# A nanobody against bacterial Ribonuclease N

The surface that this nanobody covers on bacterial Ribonuclease N takes in a helical region near the N-terminus, several strands with their adjoining loops, and the C-terminal tail. It offers nonpolar patches, exposed backbone and a scattering of charged side chains.

Target sequence: MPAVRAADLPPEARRTLDLIARGGPFPYAKDGTVFGNFERILPREPRGYYREYTVKTPGERDRGARRIVTGREGELYWTDDHYASFREVITDGD

Starting nanobody sequence: EVQLLESGGGEVQPGGSLRLSCAASGFTFPPIFEHWYRQAPGKQREWVSTINAIGNTRYASSVKGRFTISRDNAKNTLYLQMSSLRAEDTAVYYCAKLVYNPSTLQLPLYWGQGTLVTVKP

This is the structural model for those sequences.
Amino acid sequence: MPAVRAADLPPEARRTLDLIARGGPFPYAKDGTVFGNFERILPREPRGYYREYTVKTPGERDRGARRIVTGREGELYWTDDHYASFREVITDGD
Amino acid sequence: EVQLLESGGGEVQPGGSLRLSCAASGFTFPPIFEHWYRQAPGKQREWVSTINAIGNTRYASSVKGRFTISRDNAKNTLYLQMSSLRAEDTAVYYCAKLVYNPSTLQLPLYWGQGTLVTVKP
């Protein structure tokens, strides 16, 4: 899976990371809900493993196509094409 | 400086209980996720449990119903209450915290040093 650094994400995505860390408040009703991974683009995992969060697209009045998806074990994924492809957000762990 | 220090490990009989603590200091930003992992001798580190920023908890299937993750934000301490312990729970237990630092645009994952839990055969 391709990777992306947090520093290379759009400012709106970095704001979403900050909201996730703070526990909200989230601007969209779907934020924090289960992401089903029905297309199986992400690794196959049990139901409820993934959650989705909207990343605001400037100039769009709806949710747009940008998302951060979290995995149960602390994974972070970025999509800007409505789940058609993902990049893993690189962590700075040892 | 950021520090995570686990404590509460020790030897216990099968069916016994232990409470692990992870004292945190030096964090400027709240963590996205707070985790427990474990590593048995000769095995890869495995995920045990996670609590997120709003308090939702998750568990590996091998520990669900026996282990409880919790935290005390006033004491800046993460806990793992372990009960009904089995020999296969013998491992070094680590806490880990994933933090987004909006000042540096980094996403560091911090690890503690580990605390040994031994469940006697």

All structures and binding outcomes here are predicted, not measured. Residues are numbered sequentially along each chain, without an antibody numbering scheme. Each design changes the nanobody alone and is built from, and compared with, the incumbent, meaning the best design so far.

## CDR3 between the target's helices and tail

Q: The binder's Tyr100 lies against target Arg14, Leu17 and Asp18. How does a design with leucine in place of Tyr100 fare?

A: It ranks lower than the starting design and has no reliable modelled pose. Leucine is nonpolar but lacks a ring, so this helix may need a broader, flatter partner.

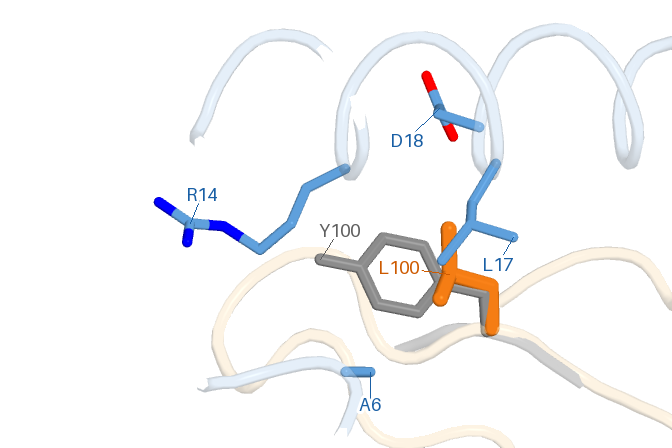
Leucine (orange) in place of Tyr100 (gray), overlaid on the incumbent's pose, with target Arg14, Leu17 and Asp18 in blue. In every panel, a dashed line is a polar contact in that particular model; the description keeps to bonds found in a majority of the models.

Q: His35 in CDR1 grazes target Glu73 and Gly74. Leu107 in CDR3 nestles against target Leu76, Val89 and Thr91, while its backbone hydrogen-bonds to Asp92. What follows from lysine in place of His35 and asparagine in place of Leu107?

A: Predicted affinity decreases, and the binder's placement becomes uncertain. A polar amide probably suits the largely nonpolar patch poorly, but the lysine could also be responsible.

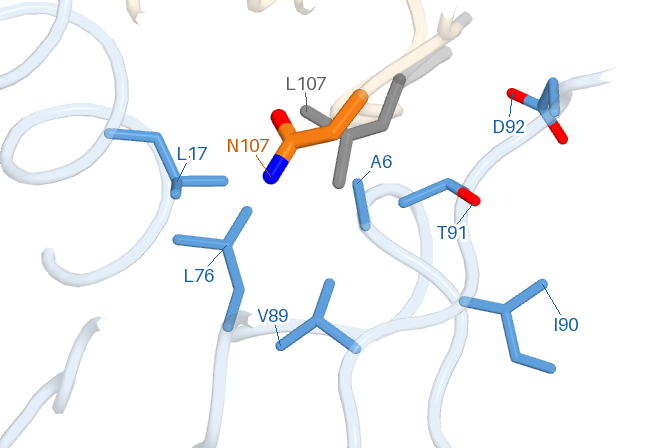
Asparagine in place of Leu107, overlaid on the incumbent's pose near target Leu76, Val89, Thr91 and Asp92.

Q: Target Asp18 is among the helix residues that the binder's Tyr100 touches. What is the effect of lysine in place of Tyr100?

A: The change is predicted to be harmful, and no dependable pose emerges. Any attraction to target Asp18 may be outweighed by the loss of the ring and by repulsion from target Arg14.

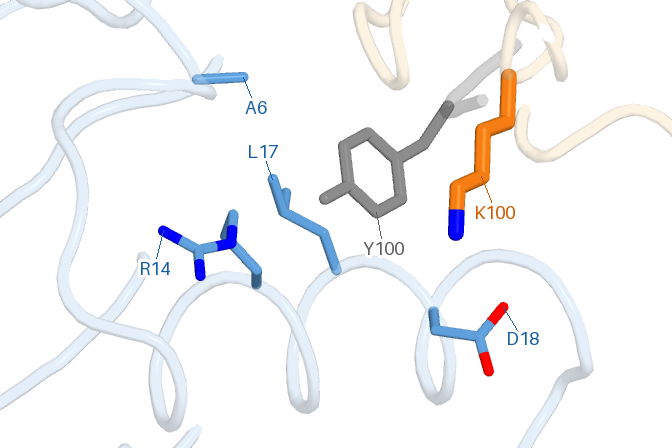
Lysine in place of Tyr100, overlaid on the incumbent's pose beside target Arg14, Leu17 and Asp18.

Q: The binder's Leu107 occupies the patch formed by target Leu76, Val89 and Thr91. How does tyrosine in place of Leu107 compare?

A: This design ranks lower, with contacts too uncertain to describe. The larger, rigid side chain may fit poorly where the binder's backbone also has to meet the target's tail.

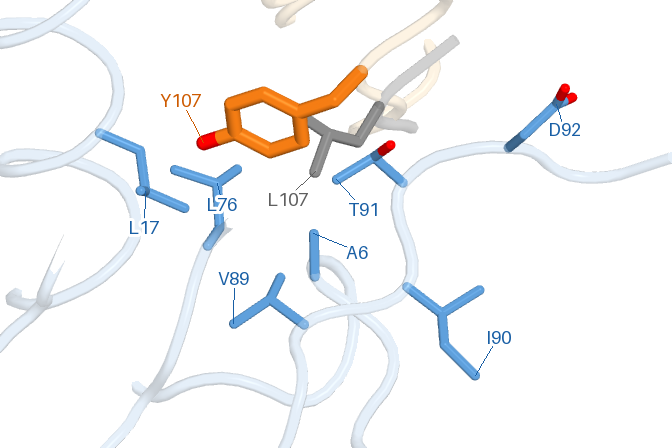
Tyrosine in place of Leu107, with target Leu76, Val89, Thr91 and Asp92.

Q: What happens with glutamine in place of Tyr100, whose ring covers target Arg14, Leu17 and Asp18?

A: The modelled interface deteriorates, leaving no clear binding geometry. Since nonpolar, charged and neutral polar replacements all rank lower, the missing aromatic ring is the likeliest common cause.

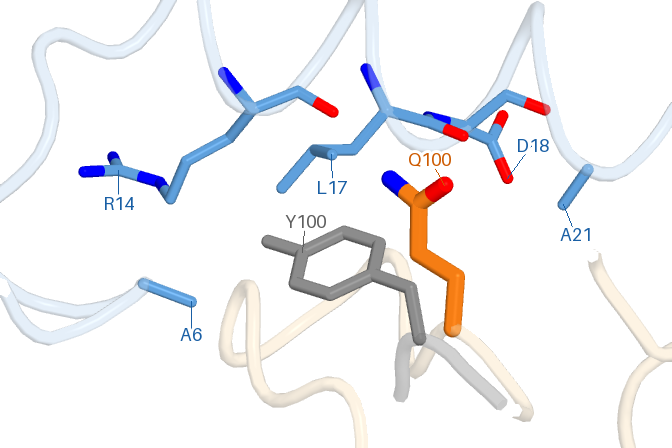
Glutamine in place of Tyr100, set on the incumbent's pose near target Arg14, Leu17 and Asp18.

Q: The binder's Leu105 touches target Ala7 and Arg14 and shares a backbone hydrogen bond with Ala7. Its Leu109 only skims target Asp92, Gly93 and Asp94. What do valine in place of Leu105 and aspartate in place of Leu109 do together?

A: Predicted affinity decreases, and the pose is unresolved. Aspartate may be repelled by the acidic tail, or branched valine may disturb the local backbone. The pair cannot separate these possibilities.

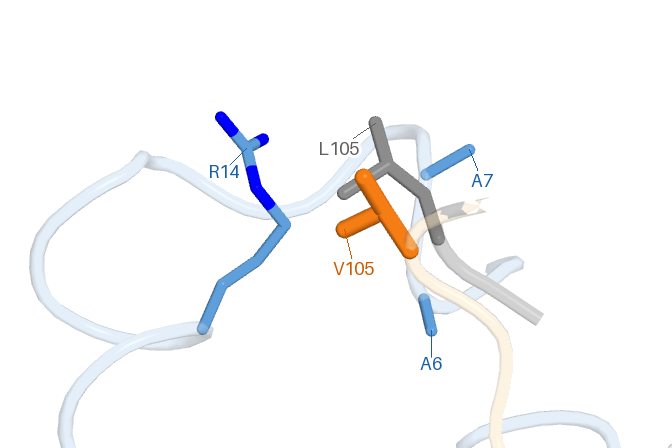
Valine in place of Leu105, set on the incumbent's pose near target Ala6, Ala7 and Arg14.

## CDR1 and CDR2 beside the target's strands

Q: Phe33 in CDR1 rests on target Thr70 and Gly74. Where does a design with valine in place of Phe33 rank?

A: It ranks lower and cannot be placed with confidence, so the starting design is still the incumbent. Glycine leaves backbone exposed for a flat ring to cover, and valine is probably too short to reach it.

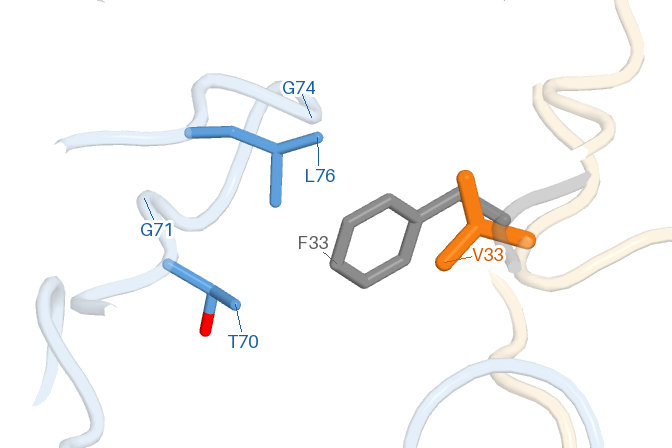
Valine in place of Phe33, overlaid on the incumbent's pose near target Thr70 and Gly74.

Q: Asn52 in CDR2 has no persistent contact with the target. What comes of aspartate in place of Asn52?

A: Predicted affinity increases greatly, and this design becomes the incumbent. The contacts do not explain why: Asp52 has no steady partner either, and the binder's Arg58 loses its hydrogen bond to the backbone of target Gly48. The negative charge might complement nearby target Arg51 or help shape CDR2.

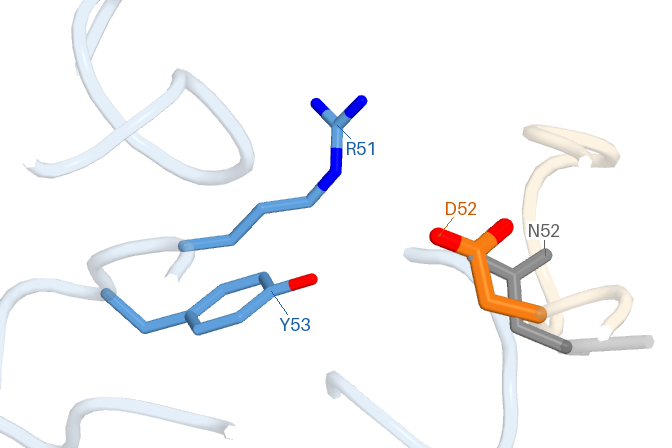
Aspartate in place of Asn52, with target Arg51 and Tyr53.

## The loops across the helices, strands and tail

Q: With Asp52 carried forward, the binder's Tyr100 contacts target Arg14 and Leu17. How does isoleucine in place of Tyr100 fare?

A: The design ranks far lower and yields no trustworthy pose. As with leucine, nonpolar character alone seems unable to stand in for a ring.

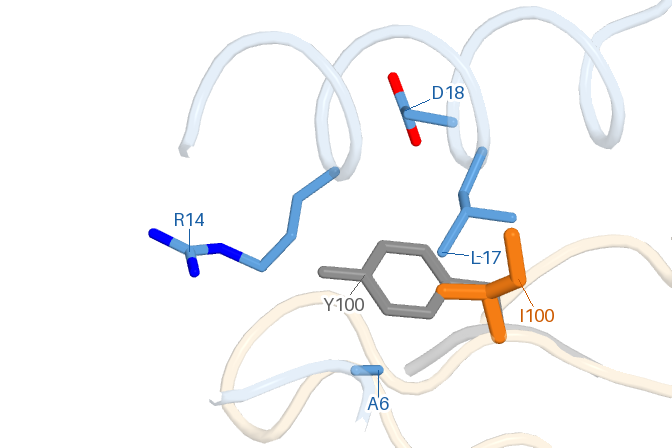
Isoleucine in place of Tyr100, overlaid on the incumbent's pose beside target Arg14 and Leu17.

Q: The binder's Phe33 covers target Thr70 and Gly74, while Tyr59 in CDR2 brushes target Arg72. What results from asparagine in place of Phe33 and glutamine in place of Tyr59?

A: The modelled interface deteriorates sharply, and the new contacts are uncertain. Losing Phe33 is a plausible cause given the earlier valine result, although position 59 may contribute.

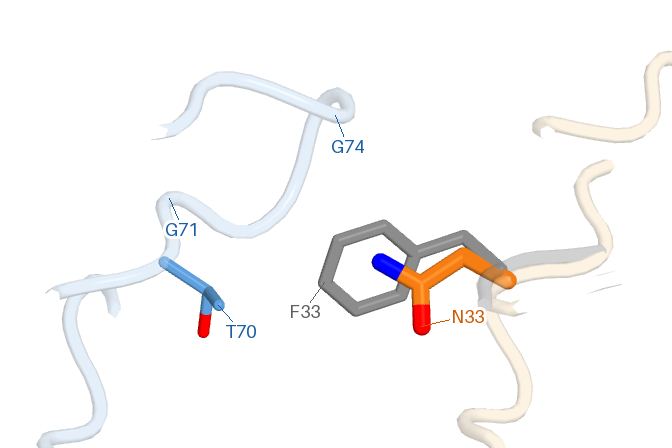
Asparagine in place of Phe33, set on the incumbent's pose near target Thr70, Gly71 and Gly74.

Q: Ile32 in CDR1 leans on target Ala21, and the binder's Leu109 now shares a backbone hydrogen bond with target Asp92. What about valine in place of Ile32 with histidine in place of Leu109?

A: The pair is predicted to be harmless, ranking about level, and the incumbent stays. Val32 only grazes the target helix, and the binder's Leu107 loses contact with target Val89. His109 keeps the backbone bond and adds contact with target Thr91, so gains and losses may cancel.

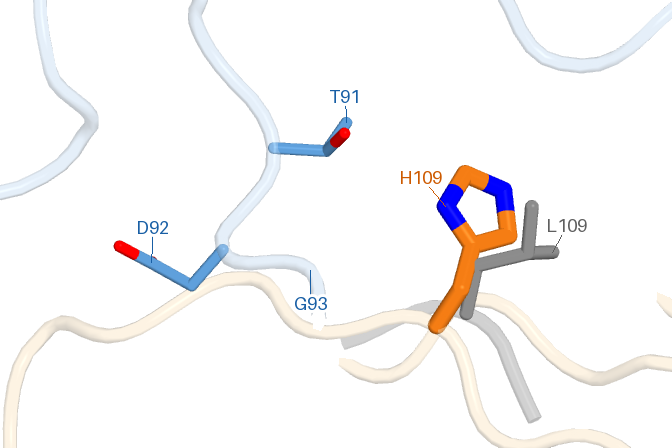
Histidine in place of Leu109, with target Thr91, Asp92 and Gly93.

Q: The binder's Asp52 lacks a steady target partner, whereas its Tyr100 meets target Arg14 and Leu17. What is the effect of tyrosine in place of Asp52 and glutamate in place of Tyr100?

A: Predicted affinity decreases steeply, with no settled pose. Both changes could matter, since one removes the favorable aspartate and the other trades a ring for a negative charge near target Asp18.

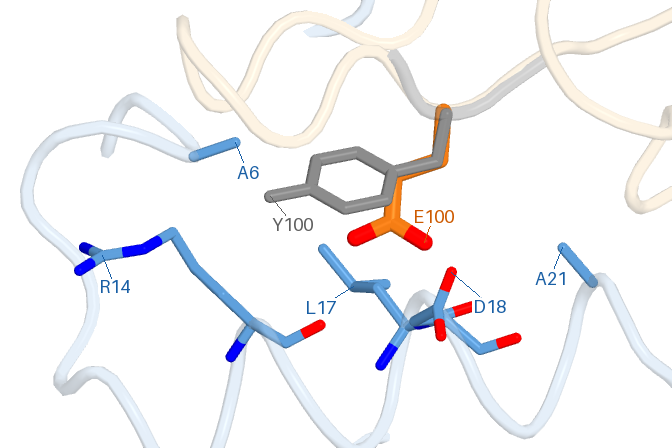
Glutamate in place of Tyr100, overlaid on the incumbent's pose near target Arg14, Leu17 and Asp18.

Q: The binder's Leu105 sits against target Ala7 and Arg14. How does alanine in place of Leu105 compare?

A: It ranks about the same and is not carried forward. Ala105 touches target Ala7 and forms a backbone hydrogen bond with it, though it no longer reaches Arg14. The binder's Leu107 also loses its packing against target Val89 and Thr91. A long side chain at position 105 appears dispensable.

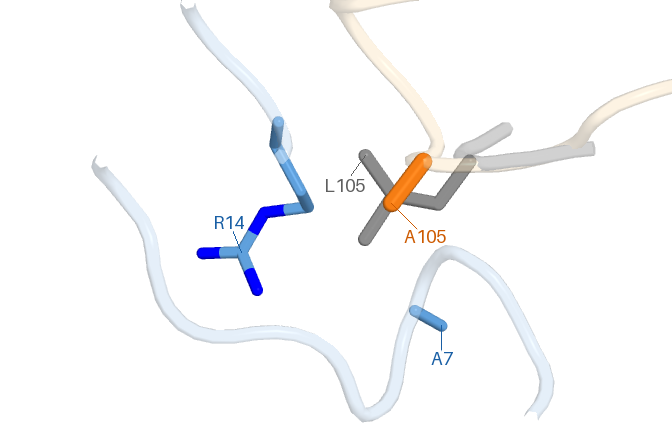
Alanine in place of Leu105, with target Ala7 and Arg14.

Q: In CDR3, Tyr100 lies on target Arg14 and Leu17, and Pro108 makes only glancing contact with target Asp92. What do tryptophan in place of Tyr100 and isoleucine in place of Pro108 bring?

A: The design ranks far higher, and both changes pass into the new incumbent. Trp100 spreads over target Ala6, Arg14, Leu17 and Asp18 and hydrogen-bonds to the backbone of Arg14, while Ile108 hardly reaches target Asp92. The binder's Leu98, Leu105 and Leu107 give up contact with target Thr91, Arg14 and Val89, respectively.

The broad indole ring and its NH donor offer a likely explanation, consistent with the poor showing of nonaromatic residues here. Removing proline may also reshape the loop, however, so neither change can take the credit alone.

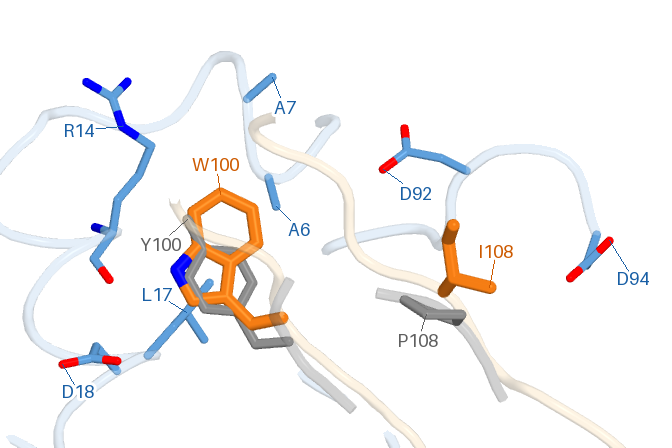
Tryptophan in place of Tyr100 and isoleucine in place of Pro108, with target Ala6, Arg14, Leu17, Asp18 and Asp92.

Q: Gln106 in CDR3 now only brushes target Asp92. What happens with arginine in place of Gln106?

A: Predicted affinity is essentially unchanged, and the incumbent keeps glutamine. Arg106 lies against target Asp92 and hydrogen-bonds to the backbone of target Gly93. Such contacts near a chain end may barely repay the cost of ordering flexible groups.

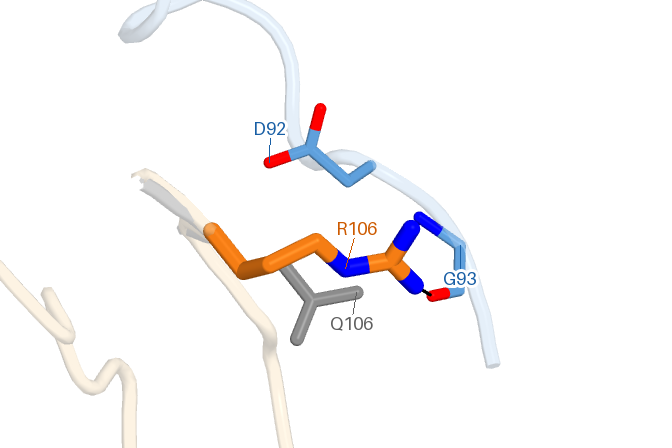
Arginine in place of Gln106, with target Asp92 and Gly93.

## CDR2 and the target's arginines

Q: Arg58 in CDR2 now hydrogen-bonds to the backbone of target Gly48 and Tyr49, rests against target Arg72 and sits close to target Arg51. How does tyrosine in place of Arg58 fare?

A: The change is predicted to be helpful and is kept. Tyr58 gives up those backbone bonds but hydrogen-bonds to target Arg51 and stays against Arg72. The binder's His35, Ile54 and Asn56 gain contact with target Glu73, Phe26 and Arg51, respectively. Relief of repulsion between positive charges probably lets this side of the nanobody settle closer.

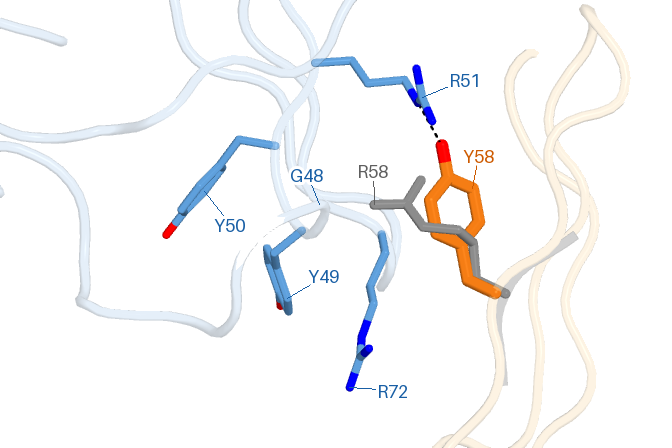
Tyrosine in place of Arg58, with target Gly48, Tyr49, Arg51 and Arg72.

## The whole interface

The best design overall carries Asp52, Tyr58, Trp100 and Ile108. It ranks far higher than the start, and its interface is predicted with confidence.

Final nanobody sequence: EVQLLESGGGEVQPGGSLRLSCAASGFTFPPIFEHWYRQAPGKQREWVSTIDAIGNTYYASSVKGRFTISRDNAKNTLYLQMSSLRAEDTAVYYCAKLVWNPSTLQLILYWGQGTLVTVKP

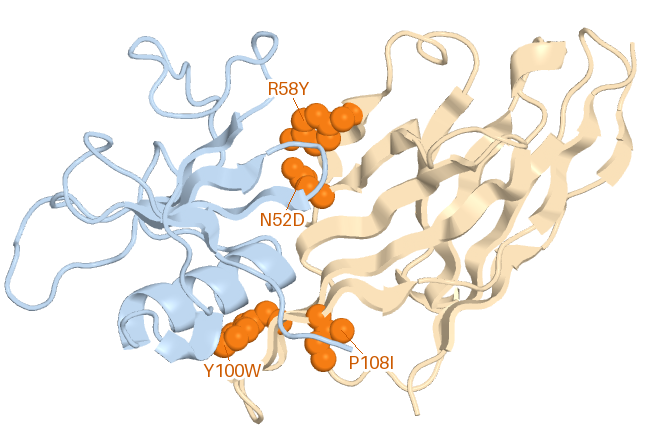
The final complex, with the target pale blue, the binder pale orange and side chains that differ from the start as orange spheres.

The predictions favor a large aromatic residue at binder position 100, covering the target helix around Arg14 and Leu17, with tryptophan ranking best in the company of Ile108. They also favor keeping Phe33 over target Thr70 and Gly74, and Leu107 against target Leu76 and Thr91, where its backbone bonds to Asp92. Near the target's arginines, CDR2 does best with a negative charge at position 52 and a neutral, hydrogen-bonding ring at 58. Framework residues Tyr37 and Trp47 meet the target loop at Arg72 and Glu73, though no design tests them.

Binder positions 32, 105, 106 and 109 tolerate some variation without a predicted gain. The predictions argue against nonaromatic residues at 100, a small side chain at 33, tyrosine at 107 and a positive charge at 58. Asparagine at 107 and an acidic residue at 109 also look unfavorable, although that evidence comes only from paired changes.